Nanobody variants against an HxlR family regulator

The target is a transcriptional regulator of the HxlR family from Bacillota, and the sequence used may cover just one domain of it.

Target sequence: MKEKCDQYEVCPMVLVQKMLSGKWKILILWYLNYGVLRFNELQKQLPNVSQKVLSRQLQSMEEDGIIHREVYPTVPPRVEYSLTEVGKKLIPILEMMHGFGAEYLESHR

The starting binder is a nanobody (VHH) of 115 residues: QVQLQESGGGLVQAGGSLRLSCAVSGIDIENYPIYWYRQAPGKQRELVAIIYRTGIEYYADSAKGRFTISRDNTKNTVYLQMDNLKPEDTAVYYCNAKSIITSYWGQGTQVTVSS

The predicted pose of the binder on its target:
Amino acid sequence: MKEKCDQYEVCPMVLVQKMLSGKWKILILWYLNYGVLRFNELQKQLPNVSQKVLSRQLQSMEEDGIIHREVYPTVPPRVEYSLTEVGKKLIPILEMMHGFGAEYLESHR
Amino acid sequence: QVQLQESGGGLVQAGGSLRLSCAVSGIDIENYPIYWYRQAPGKQRELVAIIYRTGIEYYADSAKGRFTISRDNTKNTVYLQMDNLKPEDTAVYYCNAKSIITSYWGQGTQVTVSS
């Protein structure tokens, strides 16, 4: 811990690791970059995710302020998810991660 | 109809430069990651560069420091500036735009670098 973040009470990398911890959180951010999605639309993009797991991860991301949950008072209620302005700041970082993945896949078939 | 059309290839001596263009119709390039790939005879296709929706540029190791990807949204065109070219850069160069469900490819442009 000798190279900790002296000007911060919490190491920024520890914070970011906690924000992105979760099997689906990075993919949820990736898909929301392309538009507003409902719960079932997100679930279709995430193979084999249970409703319980997806709900929990969306709630965590909302609490961290990186996604926004909007409820429209229809019957039944329509719930939509989108990136917040804070969440949008993560997208360039995810784009670099995607570039690494694309190059890795080309190198390893 | 989505069409990607590469141009700017040709024969160039080692150490020279070329600028490839990918003119796109049917989609707005600012809404897609746009890729450059290349394939030499008898070799697997390899990634060269990506320009992302946010403007972030990614370069494969073979391209770093010599190639620059860019775009002009008003002309709906993506460019690959290639400097200090080497014989190993000889290949057909392809541009590619990916949506979530489809992938659009150009026909390719030949780049030949002589020693």

Numbering runs sequentially along each chain and follows no antibody scheme. All structures and binding outcomes here come from computational prediction, and none has been measured.

The site is mostly helical. One stretch of the target, from Pro92 to Glu106, lies against the nanobody's CDR2 and framework. Nearby, target Asn33 and Tyr34 meet binder Arg53, and Tyr34 also touches CDR3. Each variant is built from and compared with the current lead, which is the starting design until a superior variant replaces it.

Variant 1. Y52H and I56L change CDR2, and I100M changes CDR3. Binder Tyr52 packs against target Glu95 and His98 and hydrogen-bonds to His98 and the backbone of Glu95 and Gly99. Binder Ile56 rests on target Pro92 and Met96, and binder Ile100 on target Tyr34. The variant is far inferior by the score and has no reliable pose. Histidine may be too short to keep the tyrosine's hydrogen bonds, but the three effects cannot be separated.

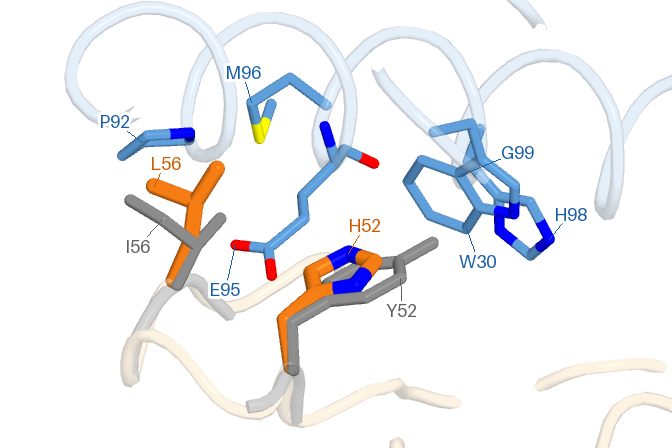
Y52H and I56L overlaid on the lead's pose near target Pro92, Glu95, Met96 and His98, with old side chains gray, new ones orange and target residues blue. Each close-up shows one of several predicted models, with close polar atoms joined by dashes; the text follows the consensus of the predictions, so the two can differ.

Variant 2. I50L, E57S and Y58S all fall in CDR2. Ile50 grazes target Gly99 and Ala102, and Glu57 grazes target Met96. Binder Tyr58 covers target Met96, Gly99, Phe100 and Glu103, with a hydrogen bond to the last. By the score this set is greatly inferior, and the model cannot place it with confidence. Losing the broad aromatic surface is a plausible cause, though the other mutations may contribute.

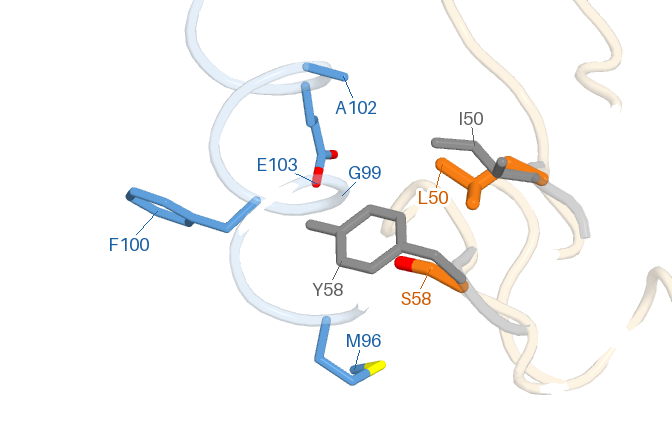
Y58S and I50L overlaid on the lead's pose, with target Met96, Gly99, Phe100, Ala102 and Glu103.

Variant 3. P33V in CDR1 is paired with I100M in CDR3. Binder Pro33 only brushes target Tyr34, while Ile100 packs against it. The pair is superior by the score and becomes the current lead. Val33 stays peripheral, but Met100 reaches target Tyr31 and Gln45 as well as Tyr34. Binder Tyr35, Leu47 and Tyr52 also gain packing on target His98, Glu106 and Trp30, respectively. Methionine's flexible reach may help, although neither mutation is tested alone.

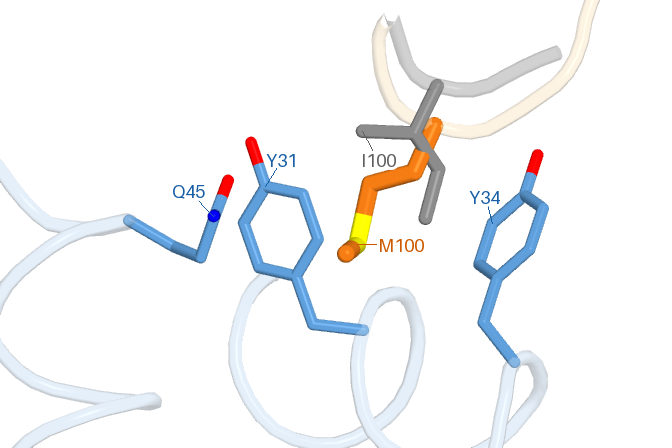
I100M beside target Tyr31, Tyr34 and Gln45.

Variant 4. Y52L and Y58N replace both CDR2 tyrosines, and S99W enlarges a CDR3 serine that skims target Tyr34. Tyr52 lies against target Trp30, Glu95 and His98, and Tyr58 spans target Met96 to Glu103. The result is far inferior by the score, with no dependable binding mode. Removing two rings and their hydroxyls probably costs both packing and hydrogen bonds. The tryptophan's part is unknown.

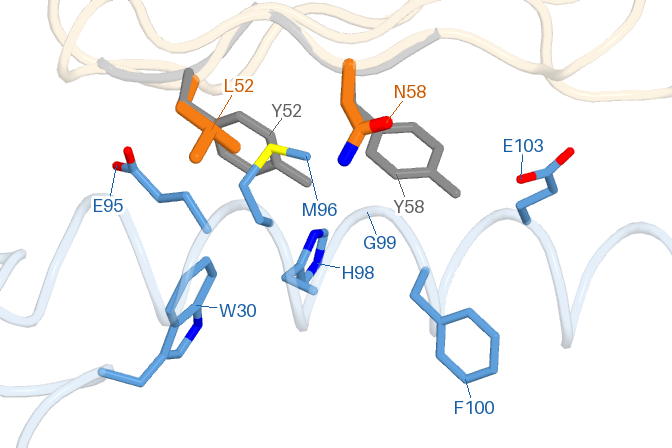
Y52L and Y58N overlaid on the lead's pose, with target Trp30, Glu95, Met96, His98 and Glu103.

Variant 5. I101R puts a long, positive side chain in CDR3, where Ile101 has no consistent contact with the target. The variant is about level with the current lead by the score and is not kept. Arg101 only just reaches target Gln45, apparently too lightly to matter.

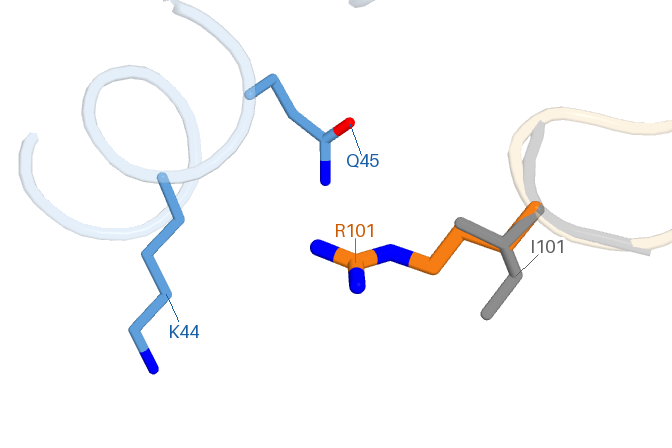
I101R near target Lys44 and Gln45.

Variant 6. Y35G removes the CDR1 side chain that packs on target His98. By the score, the variant is inferior by a wide margin, and no trustworthy pose emerges. Glycine leaves nothing to meet the histidine and may also loosen the nanobody's own strand.

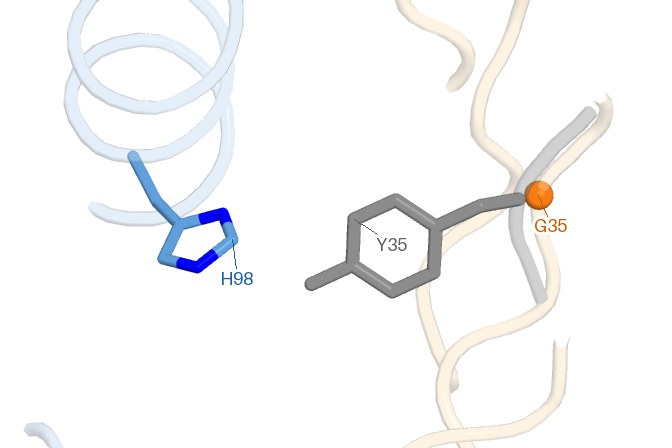
Y35G overlaid on the lead's pose next to target His98.

Variant 7. T54D and I56Y alter CDR2. Thr54 packs against and hydrogen-bonds to target Glu95, and Ile56 sits on target Pro92 and Met96. This combination is much inferior by the score and lacks a confident placement. Aspartate would bring a negative charge up to the glutamate, and tyrosine may crowd a spot that holds an aliphatic group. Either could account for the loss.

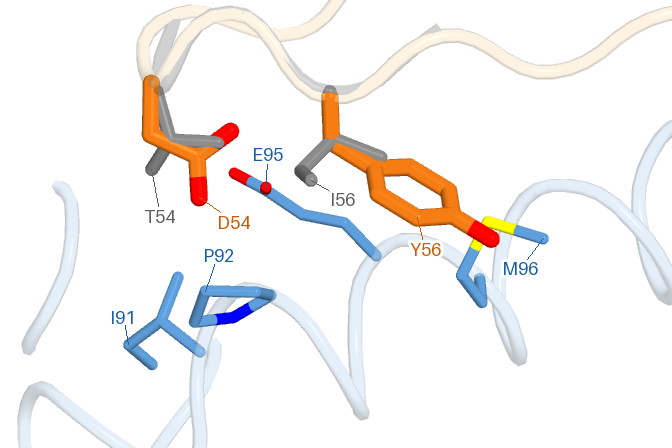
I56Y and T54D overlaid on the lead's pose, with target Ile91, Pro92, Glu95 and Met96.

Variant 8. K98E reverses the charge of a CDR3 lysine that makes no lasting target contact. The score finds it roughly equivalent, so the current lead stays. Binder Glu98 merely brushes target Tyr34, which suggests that charge here has little effect in this design.

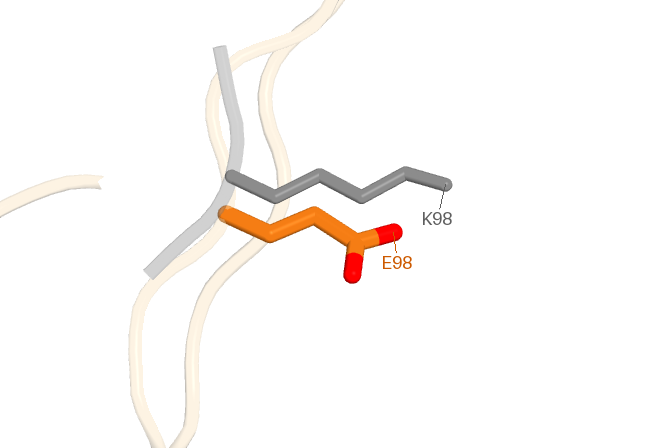
K98E, with no target residue near enough to be drawn.

Variant 9. S99F gives CDR3 an aromatic ring in place of the serine that skims target Tyr34. The variant is inferior by the score and is set aside. Phe99 does pack on that tyrosine, but framework Ala60 loses its contact with target Glu103. The ring may shift the nanobody enough to trade one contact for another.

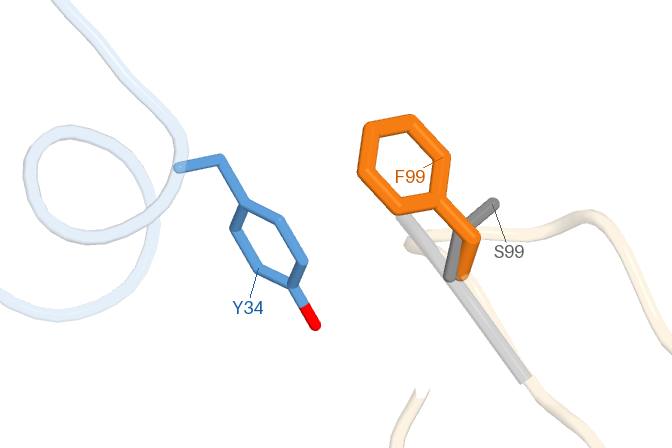
S99F beside target Tyr34.

Variant 10. Y52W changes only the CDR2 tyrosine that packs on target Trp30, Glu95 and His98 and hydrogen-bonds to that helix. Tryptophan proves far inferior by the score, leaving the pose uncertain. Aromatic character is evidently not enough: the position seems to need tyrosine's shape, its hydroxyl, or both.

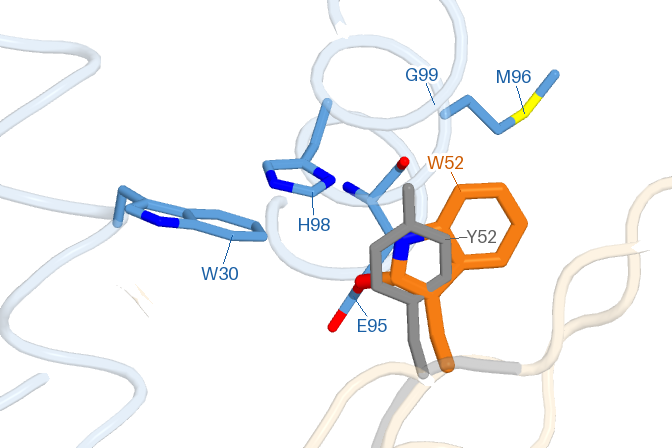
Y52W among target Trp30, Glu95, Met96, His98 and Gly99.

Variant 11. Y58Q replaces the CDR2 ring that lies over target Met96, Gly99 and Phe100 and hydrogen-bonds to Glu103. The score rates the variant greatly inferior, and the model settles on no reliable complex. Glutamine can still hydrogen-bond, but probably cannot fill the flat space above the target's glycine. The same reasoning fits the serine and asparagine tried earlier.

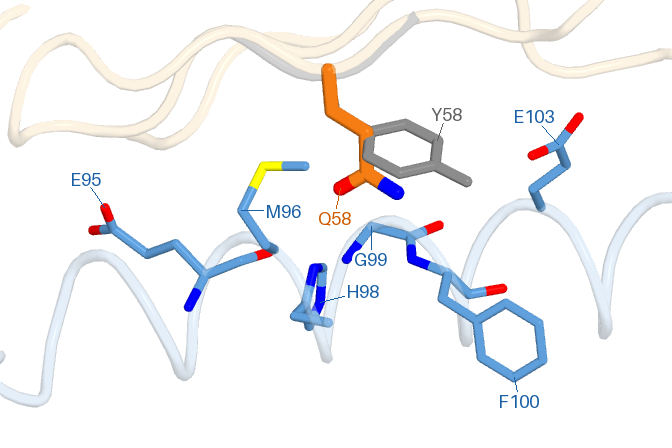
Y58Q overlaid on the lead's pose, with target Met96, Gly99, Phe100 and Glu103.

Variant 12. V33I in CDR1 joins Y52H and I56L in CDR2. Val33 is in marginal contact with target Tyr34, Tyr52 is hydrogen-bonded to target Glu95, His98 and Gly99, and Ile56 packs on target Pro92 and Met96. The trio is far inferior by the score, without a credible pose. Since variant 10 shows how sensitive position 52 is, the histidine is the likeliest cause.

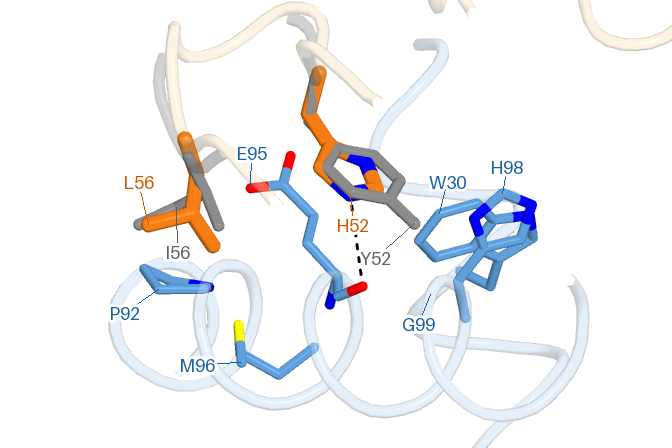
Y52H and I56L with target Trp30, Pro92, Glu95, Met96, His98 and Gly99.

Variant 13. Y35D puts a short acid in place of the CDR1 ring that rests on target His98. By the score it is inferior, though less severely than glycine. Asp35 holds no consistent target contact, and binder Leu47 and Ala60 lose their packing on target Glu106 and Glu103. Both replacements suggest that the large ring helps seat this face of the nanobody.

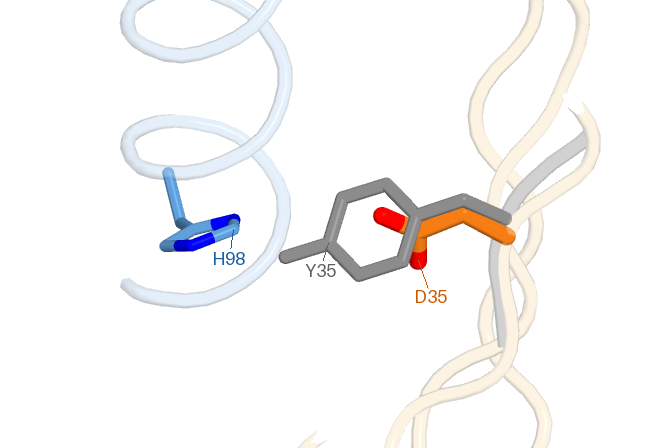
Y35D next to target His98.

Variant 14. M100L exchanges the CDR3 methionine, which touches target Tyr31, Tyr34 and Gln45, for a branched side chain. The two designs are about equal by the score, and methionine is retained. Leu100 keeps both tyrosines and gives up Gln45, so hydrophobic packing on the rings may be what counts most.

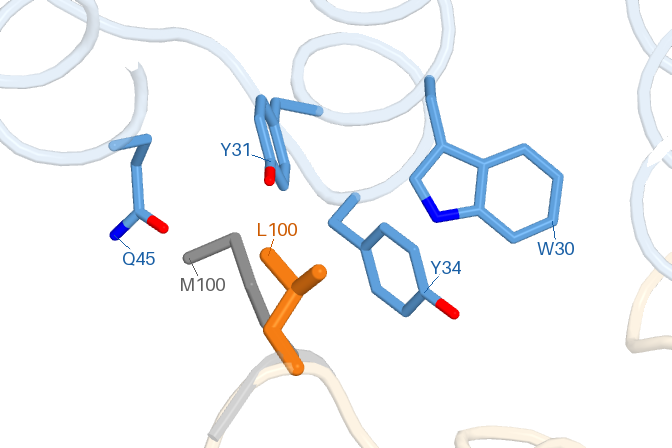
M100L with target Trp30, Tyr31, Tyr34 and Gln45.

Variant 15. I56L in CDR2 is combined with K98E and S99F in CDR3. Ile56 packs on target Pro92 and Met96, Lys98 has no regular partner, and Ser99 skims target Tyr34. The combination is superior by the score and becomes the current lead. Leu56 keeps both contacts, Glu98 grazes target Tyr34 and His98, and Phe99 packs on Tyr34. Binder Met100 adds a backbone hydrogen bond to target Tyr34 and packing on target Leu37, while binder Ile101 now meets target Tyr31. Alone, K98E is neutral and S99F inferior, so the mutations may cooperate to reseat CDR3. Leucine's acceptance here also points to Y52H as the problem in variants 1 and 12.

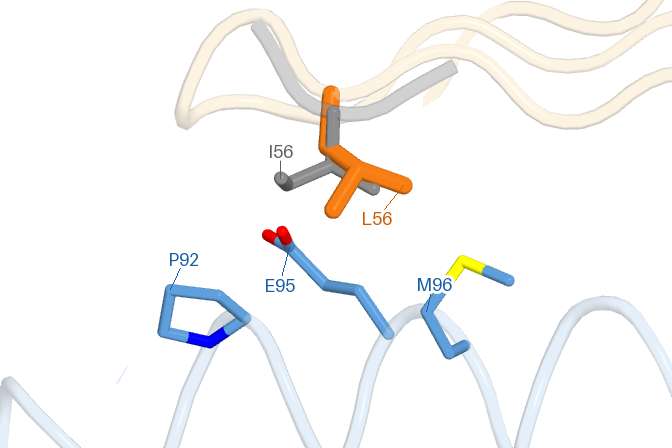
I56L with target Pro92, Glu95 and Met96.

Variant 16. I101R returns, this time replacing a CDR3 isoleucine that packs on target Tyr31. The variant is superior by the score and takes over as the current lead. Arg101 packs on both Tyr31 and Gln45 of the target, although binder Leu47 loses target Glu106. The same mutation is neutral in variant 5, so the altered loop probably now puts the long side chain within useful reach.

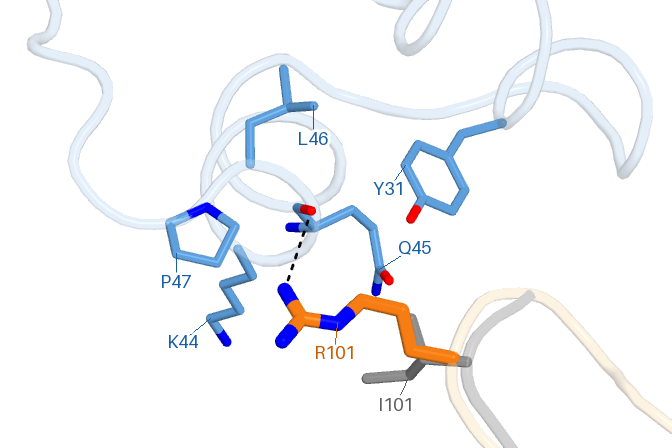
I101R with target Tyr31, Lys44, Gln45, Leu46 and Pro47.

Variant 17. I50L moves the branch point of a CDR2 side chain that lightly touches target His98, Gly99 and Ala102. The outcome is far inferior by the score, and the mutation is dropped. Leu50 grazes only His98. Binder Leu56 loses target Pro92 and Met96, and Tyr58 also loses Met96, while framework Arg45 gains a backbone hydrogen bond with target Arg109. Isoleucine's shape seems to support the seating of CDR2, so I50L may also have hurt variant 2.

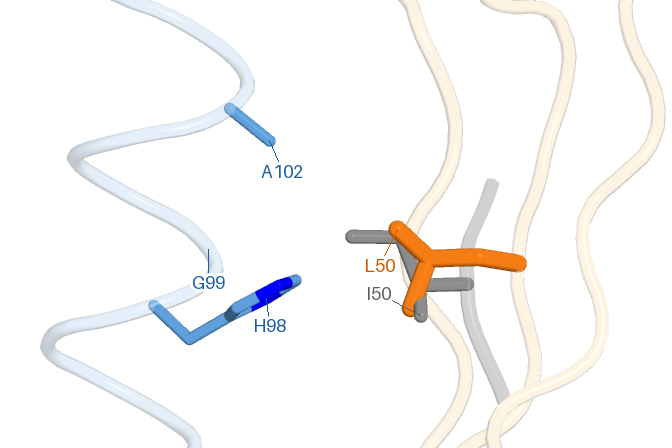
I50L beside target His98, Gly99 and Ala102.

Variant 18. I34M changes a CDR1 residue with no stable target contact, alongside M100L and R101K in CDR3. Met100 packs on target Tyr31, Tyr34, Leu37 and Gln45 and has a backbone hydrogen bond to Tyr34. Arg101 packs on target Tyr31 and Gln45. By the score the variant is inferior. Binder Met34 stays off the target, Leu100 lacks the Leu37 contact and the hydrogen bond, and Leu56 loses target Pro92. Lys101 keeps its packing and adds a hydrogen bond to the backbone of target Gln45. The losses may outweigh that gain, but no single mutation can be blamed.

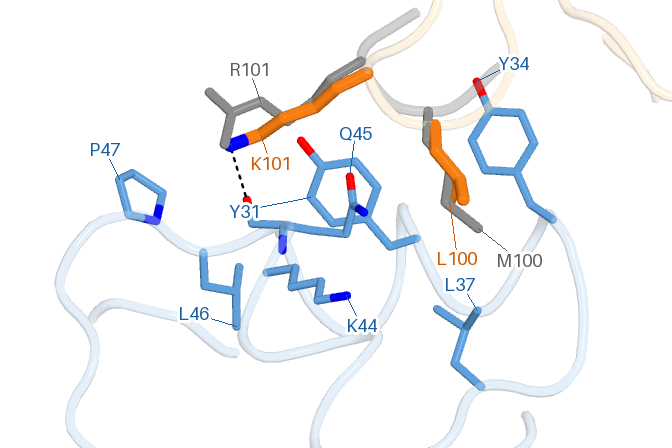
M100L and R101K with target Tyr31, Tyr34, Leu37 and Gln45.

The best design overall is variant 16, carrying P33V, I56L, K98E, S99F, I100M and I101R. It is far superior to the start by the score, and its predicted interface is moderately confident.

Final sequence: QVQLQESGGGLVQAGGSLRLSCAVSGIDIENYVIYWYRQAPGKQRELVAIIYRTGLEYYADSAKGRFTISRDNTKNTVYLQMDNLKPEDTAVYYCNAEFMRTSYWGQGTQVTVSS

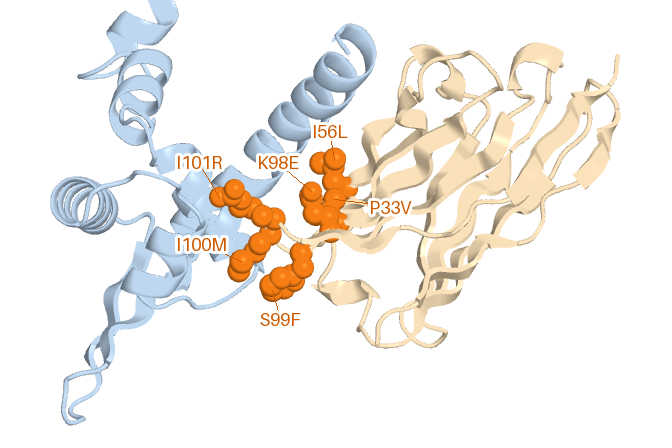
The whole final complex, with the target pale blue, the binder pale orange and side chains that differ from the start as orange spheres.

The predictions favor three binder tyrosines along the target helix: Tyr52 packed and hydrogen-bonded around target Glu95, His98 and Gly99, Tyr58 lying across target Met96 to Glu103, and Tyr35 against target His98. Every variant that replaces one of them is inferior. Around these, the models favor isoleucine at binder position 50, leucine or isoleucine at 56 over target Pro92 and Met96, and Thr54 as a partner for target Glu95. The unchanged framework adds packing on target Ala102, Glu103 and Glu106, with a salt bridge from binder Arg45 to Glu106.

The predicted gains center on the target patch of Tyr31, Tyr34, Leu37 and Gln45. It suits a flexible hydrophobic residue such as methionine at binder position 100 and a long arginine at 101, with Phe99 favored only in the company of Leu56 and Glu98. The predictions argue against replacing the three tyrosines, against leucine at position 50 and, less certainly, against an acid at 54 combined with a bulky ring at 56.